# Substitutions in a nanobody against a putative pre-16S rRNA nuclease

A phenylalanine on one strand of the target, a putative pre-16S rRNA nuclease from Fibrobacterota, meets a cluster of hydrophobic side chains from the starting nanobody's third binding loop (CDR3). All structures and binding outcomes here are computed, and none has been measured.

Target sequence: MKYLCIDFGERRVGLAVGDSELRFAFPRETIDRQIQDLWSRLAEIVTNEKIDSFVVGMPFHPDGRKDGKNIVVEAFIEELKEHFPEKSIFTQDESYSSVQALQQTSYMSRKKKKDKGIVDRAAAAIILQNWLDGNI

Starting nanobody: EVQLVESGGGLVQPGGSLTLSCAASGSDFADLEMAWYRQAPGKKRELVAGINIPGTPRYMDSVKGRFTISRDNAKNSVYLQMNSLRAEDTAVYYCAAFDFSYDGLSTYWGQGTLVTVSS

Predicted structure:
């Protein structure tokens, strides 16, 4: 089973891929919606990587309240269902994934630190790895 | 291109201990996520343990509490300390390295080292 994790943002969308055999999540791509059509690019990736299911990062609030980001991500999930009605969509707590991604990338080489969007991709990979560890 | 060489496999009794080592060359080791996989006869290759770039380990449930993964960036090496070994741990153990970049993923595998747990 192949999974595409989406760390949705209104401008930048971080992507990661993983599978149930390797049980390892890999940073894949960062889509800048100011320069690319999100849905066109997602469709290409889904086809090329043979994605079976999606994992979408969702902010977790311990008191159960929803904020503006929760509402935006929920709306994105509904659009995702419309574009890929045959594919399962899972959610994963993304709390602290951006902090963990910044920490992880701080250990990287200078070459990789210059890679635009590396933090967004790393955050998506952290989300997907947590999901794989809990559900596979 | 990254090259990985495993060592430390062998024959050990149930309840015994063994340390596997994996030496990496040909890339900046600090940029690699590292893992150990194993394959028993007639079974699919399965993840055993992984270690990310900051050095945070993760383990499959079957080995949690018995195995410890670690990395030494100065020696370009990753280790798997295996304690309380069981017959079902018998497998060829493979080192894997994952190099992530904007252009995609590069995955590298070692040749494997045999671990046999037998009376």
């Amino acid at each position: 089973m192949k999974y595409l994790c989406i760390d949705f943002g209104e401008r930048r969308v971080g992507l990661a891929v993983g599978d149930s055999e390797l049980r390892f999540a890999f940073p894949r791509e960062t889509i800048d919606r100011q320069i690319q059509d999100l849905w066109s690019r997602l469709a290409e990736i889904v086809t090329n990587e043979k994605i079976d299911s999606f994992v979408v990062g969702m902010p977790f609030h311990p008191d159960g309240r929803k904020d503006g980001k929760n509402i935006v991500v929920e709306a994105f999930i509904e659009e995702l269902k419309e574009h890929f009605p045959e594919k399962s969509i899972f959610t994963q707590d993304e709390s602290y994934s951006s902090v963990q991604a910044l920490q992880q990338t701080s250990y990287m080489s200078r070459k990789k630190k210059k890679d635009k969007g590396i933090v967004d991709r790393a955050a998506a990979a952290i989300i997907l790895q947590n999901w794989l560890d809990g559900n596979i | 291109e990254v090259q990985l060489v495993e060592s430390g496999g062998g024959l050990v009794q149930p309840g015994g201990s063994l340390t596997l080592s994996c030496a990496a060359s040909g890339s900046d080791f600090a940029d690699l996520e590292m893992a150990w996989y194993r394959q028993a006869p007639g079974k699919k290759r399965e993840l055993v343990a992984g270690i990310n770039i900051p050095g945070t380990p993760r383990y499959m449930d079957s080995v949690k509490g018995r195995f410890t993964i670690s990395r030494d960036n100065a020696k370009n090496s990753v280790y798997l300390q295996m304690n309380s070994l069981r017959a079902e741990d018998t497998a060829v153990y493979y080192c894997a390295a994952f190099d992530f970049s904007y252009d995609g993923l590069s995955t590298y595998w070692g040749q494997g080292t045999l671990v046999t747990v037998s009376s």

That target residue is Phe26, and Leu22 and Phe24 extend the nonpolar surface beside it. Numbering is sequential along each chain and follows no antibody scheme. Each mutant is made from the working design, the best nanobody up to that point.

(1) Ala35→Trp/Pro54→Ile replaces a framework alanine resting on target Phe24 and a CDR2 proline against target Gln104 and Tyr107. The pair tends to worsen predicted binding and is dropped. No reliable complex emerges. Tryptophan may be too large for the space beside Phe24, but its effect cannot be separated from the loss of proline.

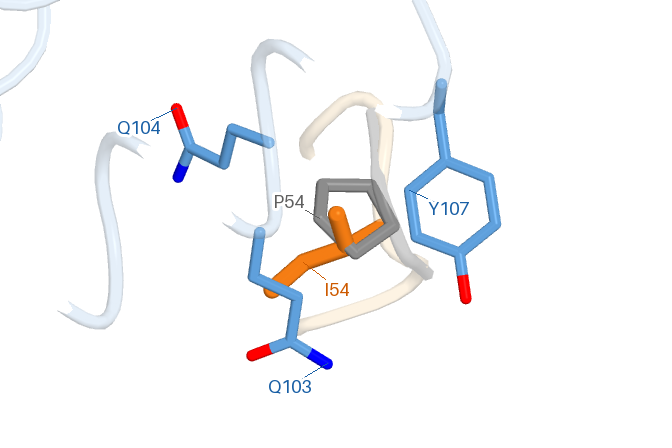
Pro54→Ile, with the old side chain in gray, the new one in orange, and target Gln103, Gln104 and Tyr107 in blue. The close-ups each come from a single predicted structure, whose polar contacts are dashed; only those that persist from model to model count as bonds in the text.

(2) Glu33→Gln/Arg58→Lys alters a CDR1 glutamate that grazes target Phe24 and Gln104, and a CDR2 arginine that lies against target Phe24 and Gln129, hydrogen-bonds to the Arg23 backbone and forms a salt bridge with Asp133. Modelling suggests that the binder gains affinity, and this mutant becomes the working design. Lys58 keeps both polar links but loses the packing, Gln33 remains marginal, and binder Tyr102 reaches target Asp115. Removing a charge beside the target's aromatic rings may help.

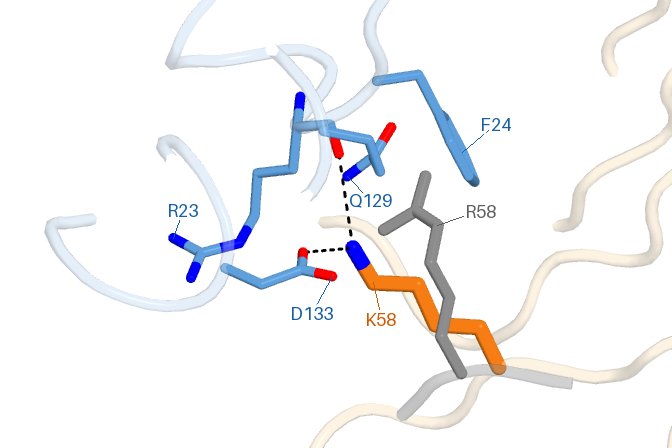
Arg58→Lys with target Arg23, Phe24, Gln129 and Asp133.

(3) Asp28→Thr/Gln33→Ser/Pro54→Tyr/Thr56→Ile spans CDR1 and CDR2. Asp28 skims target Ser109, Gln33 skims target Phe24 and Phe26, Pro54 rests on target Gln104 and Tyr107, and Thr56 has no stable partner. Modelled in complex, the mutant is seemingly a stronger binder, and all four substitutions are kept. The nanobody shifts, and its Asp31 leaves target Ser109. Tyr54 now lies among target Pro27, Met108, Ile118, Arg121 and Ala122, hydrogen-bonding to Arg121 and, through its own backbone, to Tyr107. Ile56 meets target Gln104, Ser33 meets target Phe26, and Thr28 is free. Binder Asn52 gains target Pro27, and Lys58 recovers the packing that arginine had. Tyrosine's fit in a largely nonpolar pocket plausibly contributes, although no substitution is tested alone.

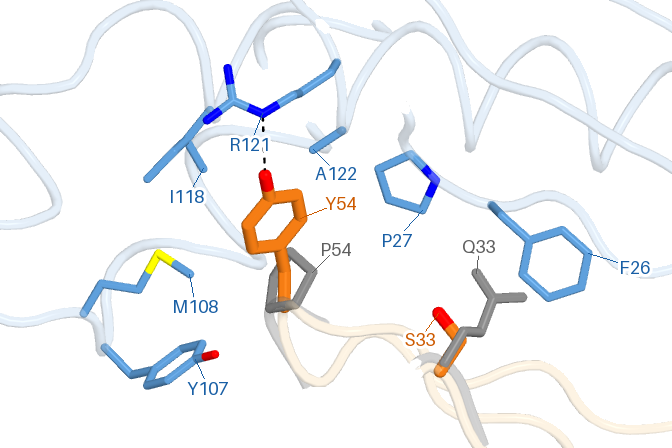
Pro54→Tyr/Gln33→Ser, with the old binder laid onto the new pose, beside target Phe26, Pro27, Tyr107, Met108, Ile118, Arg121 and Ala122.

(4) Ile51→Phe/Asn52→Met changes CDR2 neighbours that respectively brush target Phe24 and rest on target Pro27. The prediction makes this pair a loser by a wide margin. Met52 moves to target Phe24 and Gln129, Phe51 stays peripheral, and binder Ile53 gains target Ala125. However, binder Tyr54 loses its hydrogen bond to target Arg121, and binder Phe100 parts from target Glu49. The added bulk may unseat contacts elsewhere.

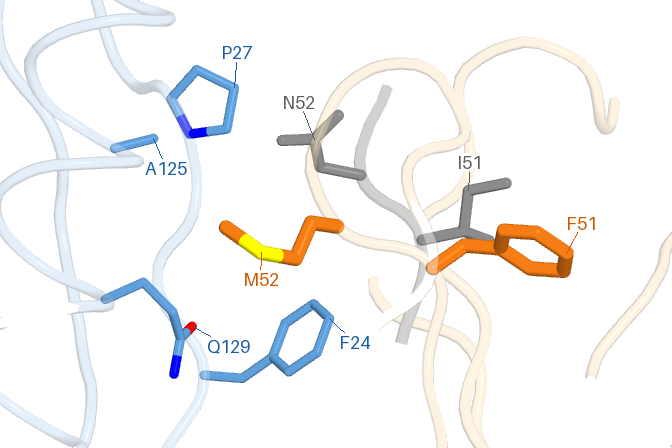
Asn52→Met/Ile51→Phe with target Phe24, Pro27, Ala125 and Gln129.

(5) Gly50→Ala/Ile51→Glu/Phe100→Met/Leu105→Trp replaces two residues at the edge of target Phe24 and two in CDR3. Phe100 covers target Val17, Phe26, Arg28 and Glu49, while Leu105 touches Phe26 and bonds to Glu49 through its own backbone. This binder underperforms the working design in the model. Ala50 reaches Phe24, Trp105 spreads across the target from Val17 to Leu22, and binder Asp103 pairs with target Arg41 and Asn48. These gains may be outweighed by the lost backbone bond, the failure of Met100 to reach Glu49, and repulsion between Asp103 and target Glu44.

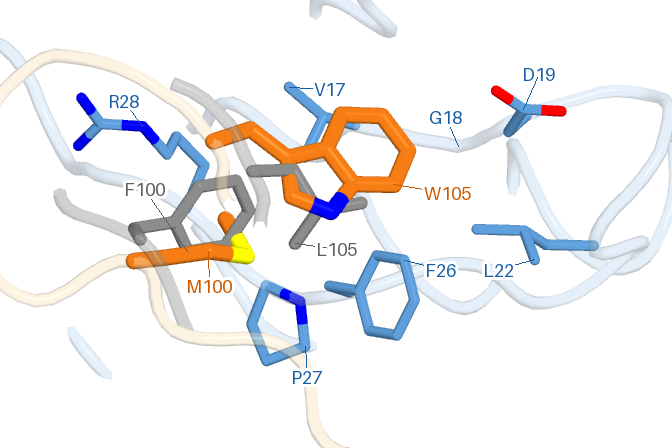
Leu105→Trp/Phe100→Met with target Val17, Gly18, Asp19, Leu22, Phe26, Pro27 and Arg28.

(6) In Ala30→Ser/Lys58→Arg/Ser106→Lys/Thr107→Pro, only Lys58 starts firmly engaged, with target Phe24, Gln129 and Asp133, while Thr107 grazes target Leu22. Computed binding is weaker, and the working design stands. Arg58 keeps the same partners and the other new residues have none, so the contacts do not explain the loss.

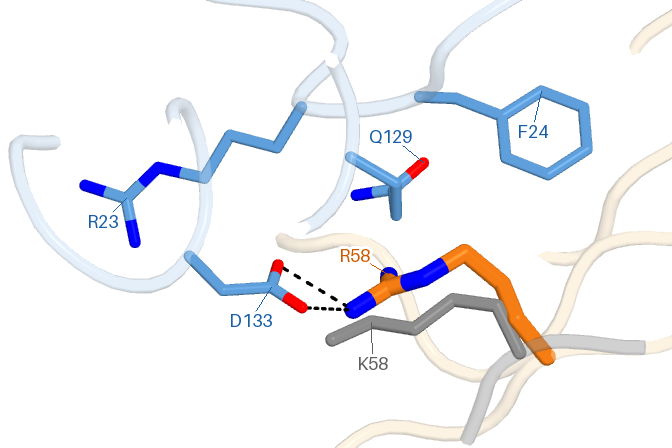
Lys58→Arg with target Arg23, Phe24, Gln129 and Asp133.

(7) Consider Gly50→Leu/Phe100→His, which enlarges the glycine beside target Phe24 and replaces the ring lying on target Val17, Phe26, Arg28 and Glu49. Predicted binding worsens greatly, and the nanobody cannot be placed with confidence. Leucine may crowd Phe24, and the smaller, more polar histidine may cover the hydrophobic patch poorly.

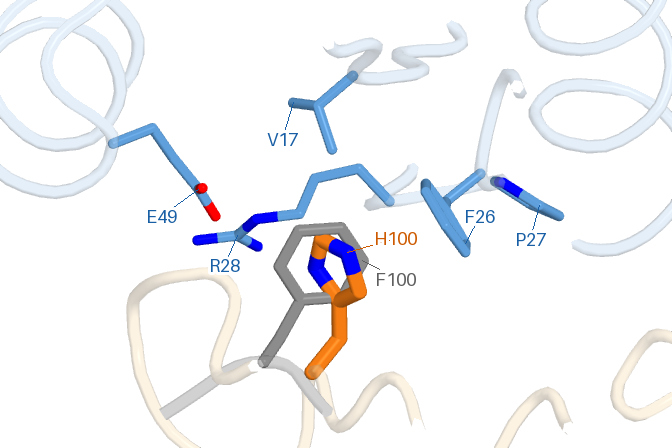
Phe100→His with target Val17, Phe26, Pro27, Arg28 and Glu49.

(8) Tyr54→Glu/Ile56→Thr/Leu105→Tyr/Thr107→Phe alters the tyrosine in the target's Met108 and Ile118 pocket, the isoleucine on target Gln104, the leucine on target Phe26 and the threonine near target Leu22. Modelling suggests a large loss of affinity, with no dependable binding geometry. A carboxylate in a largely nonpolar pocket is a likely cost, though the other substitutions may share the blame.

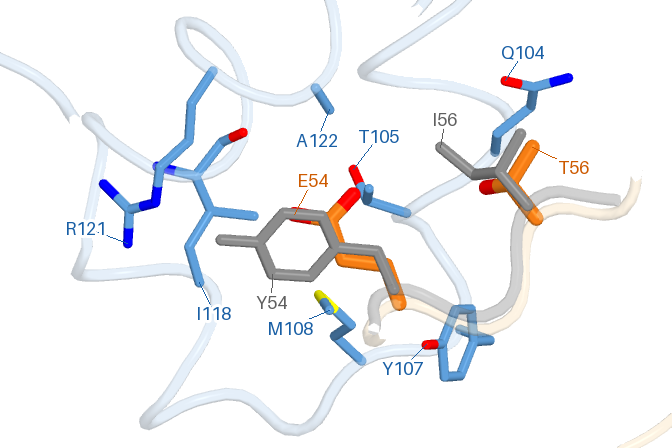
Tyr54→Glu/Ile56→Thr, laid onto the earlier design's pose, with target Gln104, Thr105, Tyr107, Met108, Ile118, Arg121 and Ala122.

(9) Ser33→Arg/Asn52→Arg/Tyr54→Phe/Phe100→Ile affects all three loops. Ser33 and Phe100 share target Phe26, Asn52 touches target Pro27, and Tyr54 bonds to target Arg121. The modelled mutant appears to be a much weaker binder. In a shifted pose, Phe54 contacts target Gln104, Thr105, Met108 and Ala122 and has no hydroxyl to offer Arg121. Ile100 gives up target Val17 and Glu49, Arg52 moves to target Phe24, and Arg33 stays on Phe26. Disturbing two anchors at once probably matters.

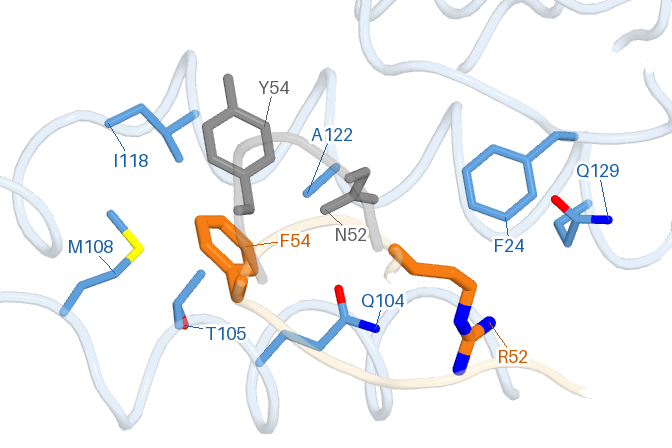
Tyr54→Phe/Asn52→Arg with target Phe24, Gln104, Thr105, Met108, Ile118, Ala122 and Gln129.

(10) Asn52→Asp/Phe100→Met/Asp103→Pro/Gly104→Glu changes the asparagine on target Pro27, the ring on the target's Phe26 patch, and two CDR3 residues that skirt target Asn48 to Lys50. For predicted binding, this set is a heavy loser. Asp52 keeps Pro27, Pro103 meets Asn48, and Glu104 forms a salt bridge with Lys50, but Met100 again misses target Glu49. The new bridge may not repay the missing ring or a more constrained loop backbone.

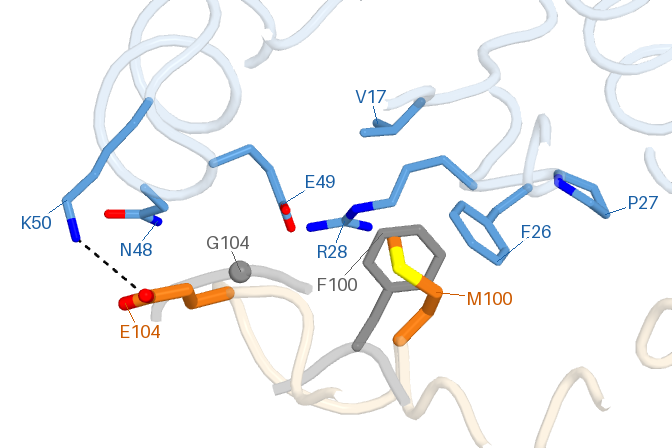
Phe100→Met/Gly104→Glu with target Val17, Phe26, Pro27, Arg28, Asn48, Glu49 and Lys50.

(11) Pro57→Ile/Ser101→Thr replaces a CDR2 residue and a CDR3 residue, neither in lasting contact with the target. The binder bearing them is predicted to outperform the working design and takes its place. The new side chains also lack steady partners, so contacts offer no explanation. An effect on loop shape is possible, since both adjoin interface residues.

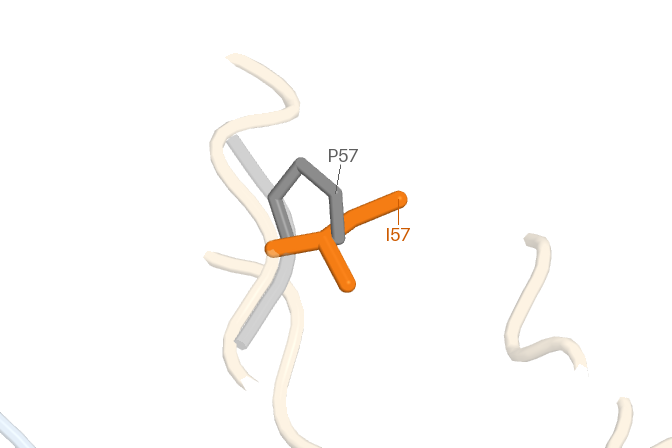
Pro57→Ile, with no target residue close enough to be drawn.

(12) Gly55→Leu/Leu105→Ile changes an unengaged CDR2 glycine and the leucine that touches target Phe26 and bonds to target Glu49. The computation gives much weaker binding. Leu55 reaches target Tyr107 and Ile105 keeps Phe26, but Glu49 loses both the backbone hydrogen bond and its contact with binder Phe100. Branching close to the backbone may distort CDR3, or CDR2 may need glycine's flexibility.

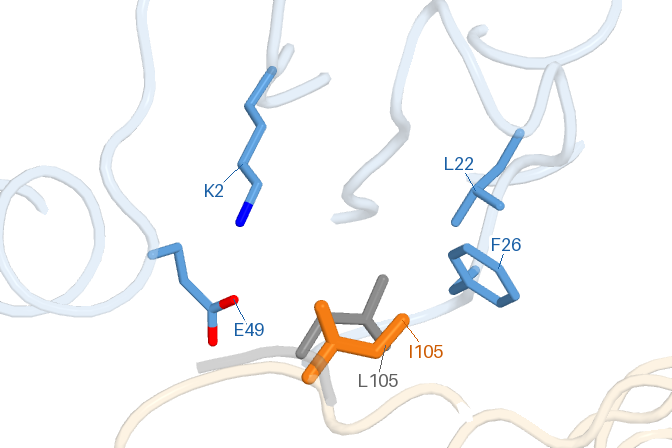
Leu105→Ile with target Lys2, Leu22, Phe26 and Glu49.

(13) Consider Gly50→Leu/Phe100→Glu, again at the glycine bordering target Phe24 and the ring over target Val17 and Phe26. Expected binding worsens sharply, and no credible complex forms. Glutamate would bring charge onto a nonpolar patch near target Glu49, although Leu50, shared with mutant 7, could account for both results.

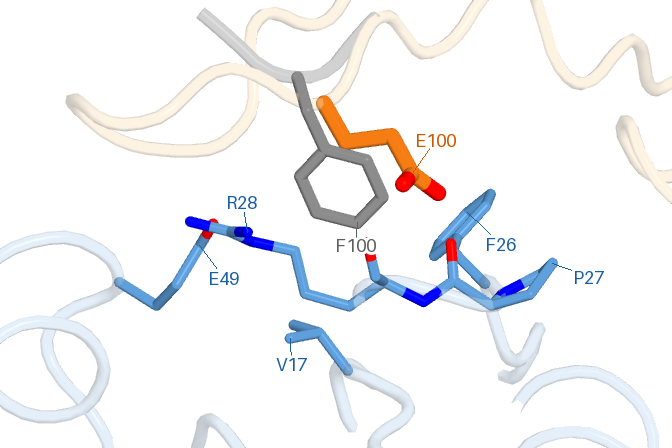
Phe100→Glu, laid onto the earlier design's pose, with target Val17, Phe26, Pro27, Arg28 and Glu49.

(14) Ile51→Leu/Tyr102→His exchanges residues that only brush target Phe24 and Asn48, respectively. Modelling suggests that the binder retains about the same affinity, and the pair is not adopted. Both positions remain peripheral, which probably explains the tolerance, while binder Tyr54 gains packing against target Arg121.

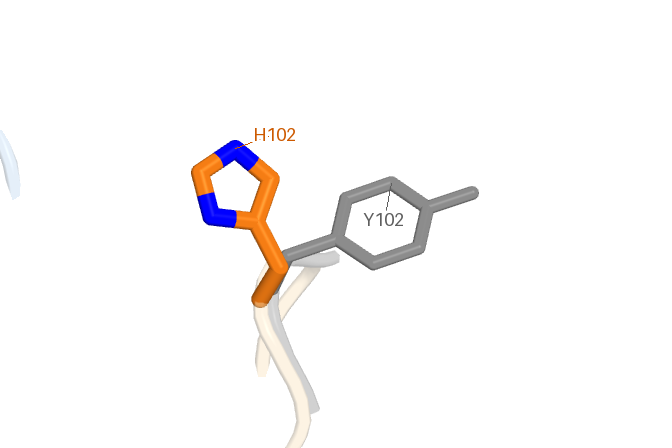
Tyr102→His, with no target residue near enough to be drawn.

(15) Lys58→Arg/Phe100→Arg replaces the lysine paired with target Asp133 and the ring spanning target Val17, Phe26, Arg28 and Glu49. This binder falls far short of the working design in the prediction. Arg58 keeps its salt bridge but leaves target Phe24, which binder Asn52 and Phe98 now touch. Arg100 pairs with Glu49 yet sits near the positive Arg28, and binder Leu105 loses its backbone bond to Glu49. Repulsion and lost aromatic packing may outweigh the new charge pair.

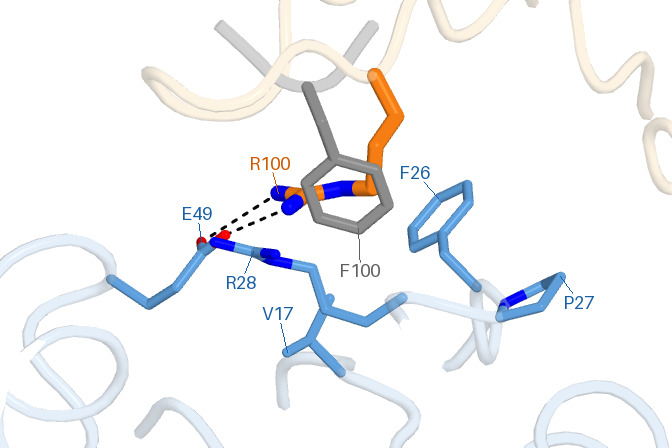
Phe100→Arg with target Val17, Phe26, Pro27, Arg28 and Glu49.

The best design overall is mutant 11, which differs from the start by Asp28→Thr/Glu33→Ser/Pro54→Tyr/Thr56→Ile/Pro57→Ile/Arg58→Lys/Ser101→Thr. Its interface is modelled with confidence, and its predicted binding is far better than that of the starting nanobody.

Final sequence: EVQLVESGGGLVQPGGSLTLSCAASGSTFADLSMAWYRQAPGKKRELVAGINIYGIIKYMDSVKGRFTISRDNAKNSVYLQMNSLRAEDTAVYYCAAFDFTYDGLSTYWGQGTLVTVSS

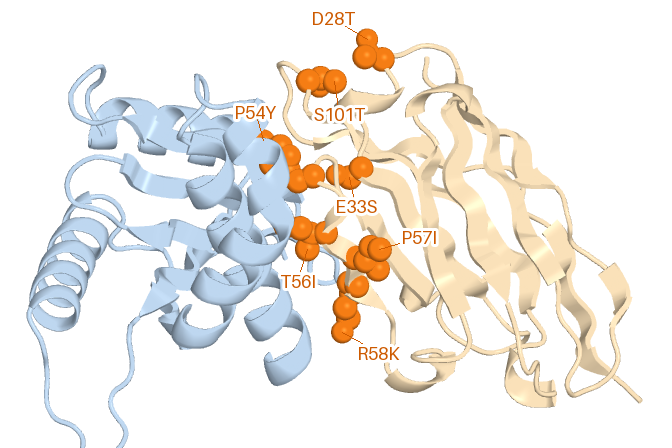
The final complex, with the target in pale blue, the binder in pale orange and side chains that differ from the start as orange spheres.

The predictions favour a binder that covers two neighbouring hydrophobic areas. On the first, binder Phe98, Phe100, Leu105 and the small Ser33 surround target Phe26, while framework Tyr37 and Trp109 hold target Leu22 and framework Leu47 meets target Phe24. On the second, binder Tyr54 supplies a ring for target Pro27, Met108 and Ile118 and a hydrogen bond to Arg121. Beside it, the compact Asn52 shares Pro27, and the aliphatic Ile56 lies against target Gln104, Ala122 and Ile126. Polar links run from binder Lys58, Asp103 and the Leu105 backbone to target Asp133, Lys50 and Glu49, respectively. Binder Ile57 and Thr101 are favoured as a pair despite having no steady contact.

The predictions disfavour mutants that replace binder Tyr54, Phe100 or Leu105, or add bulk at positions 50, 52 or 55, although each such change is seen only in combination. Extra contacts or salt bridges do not rescue these mutants, so the models favour preserving the aromatic anchors and their surrounding hydrogen bonds before extending the interface.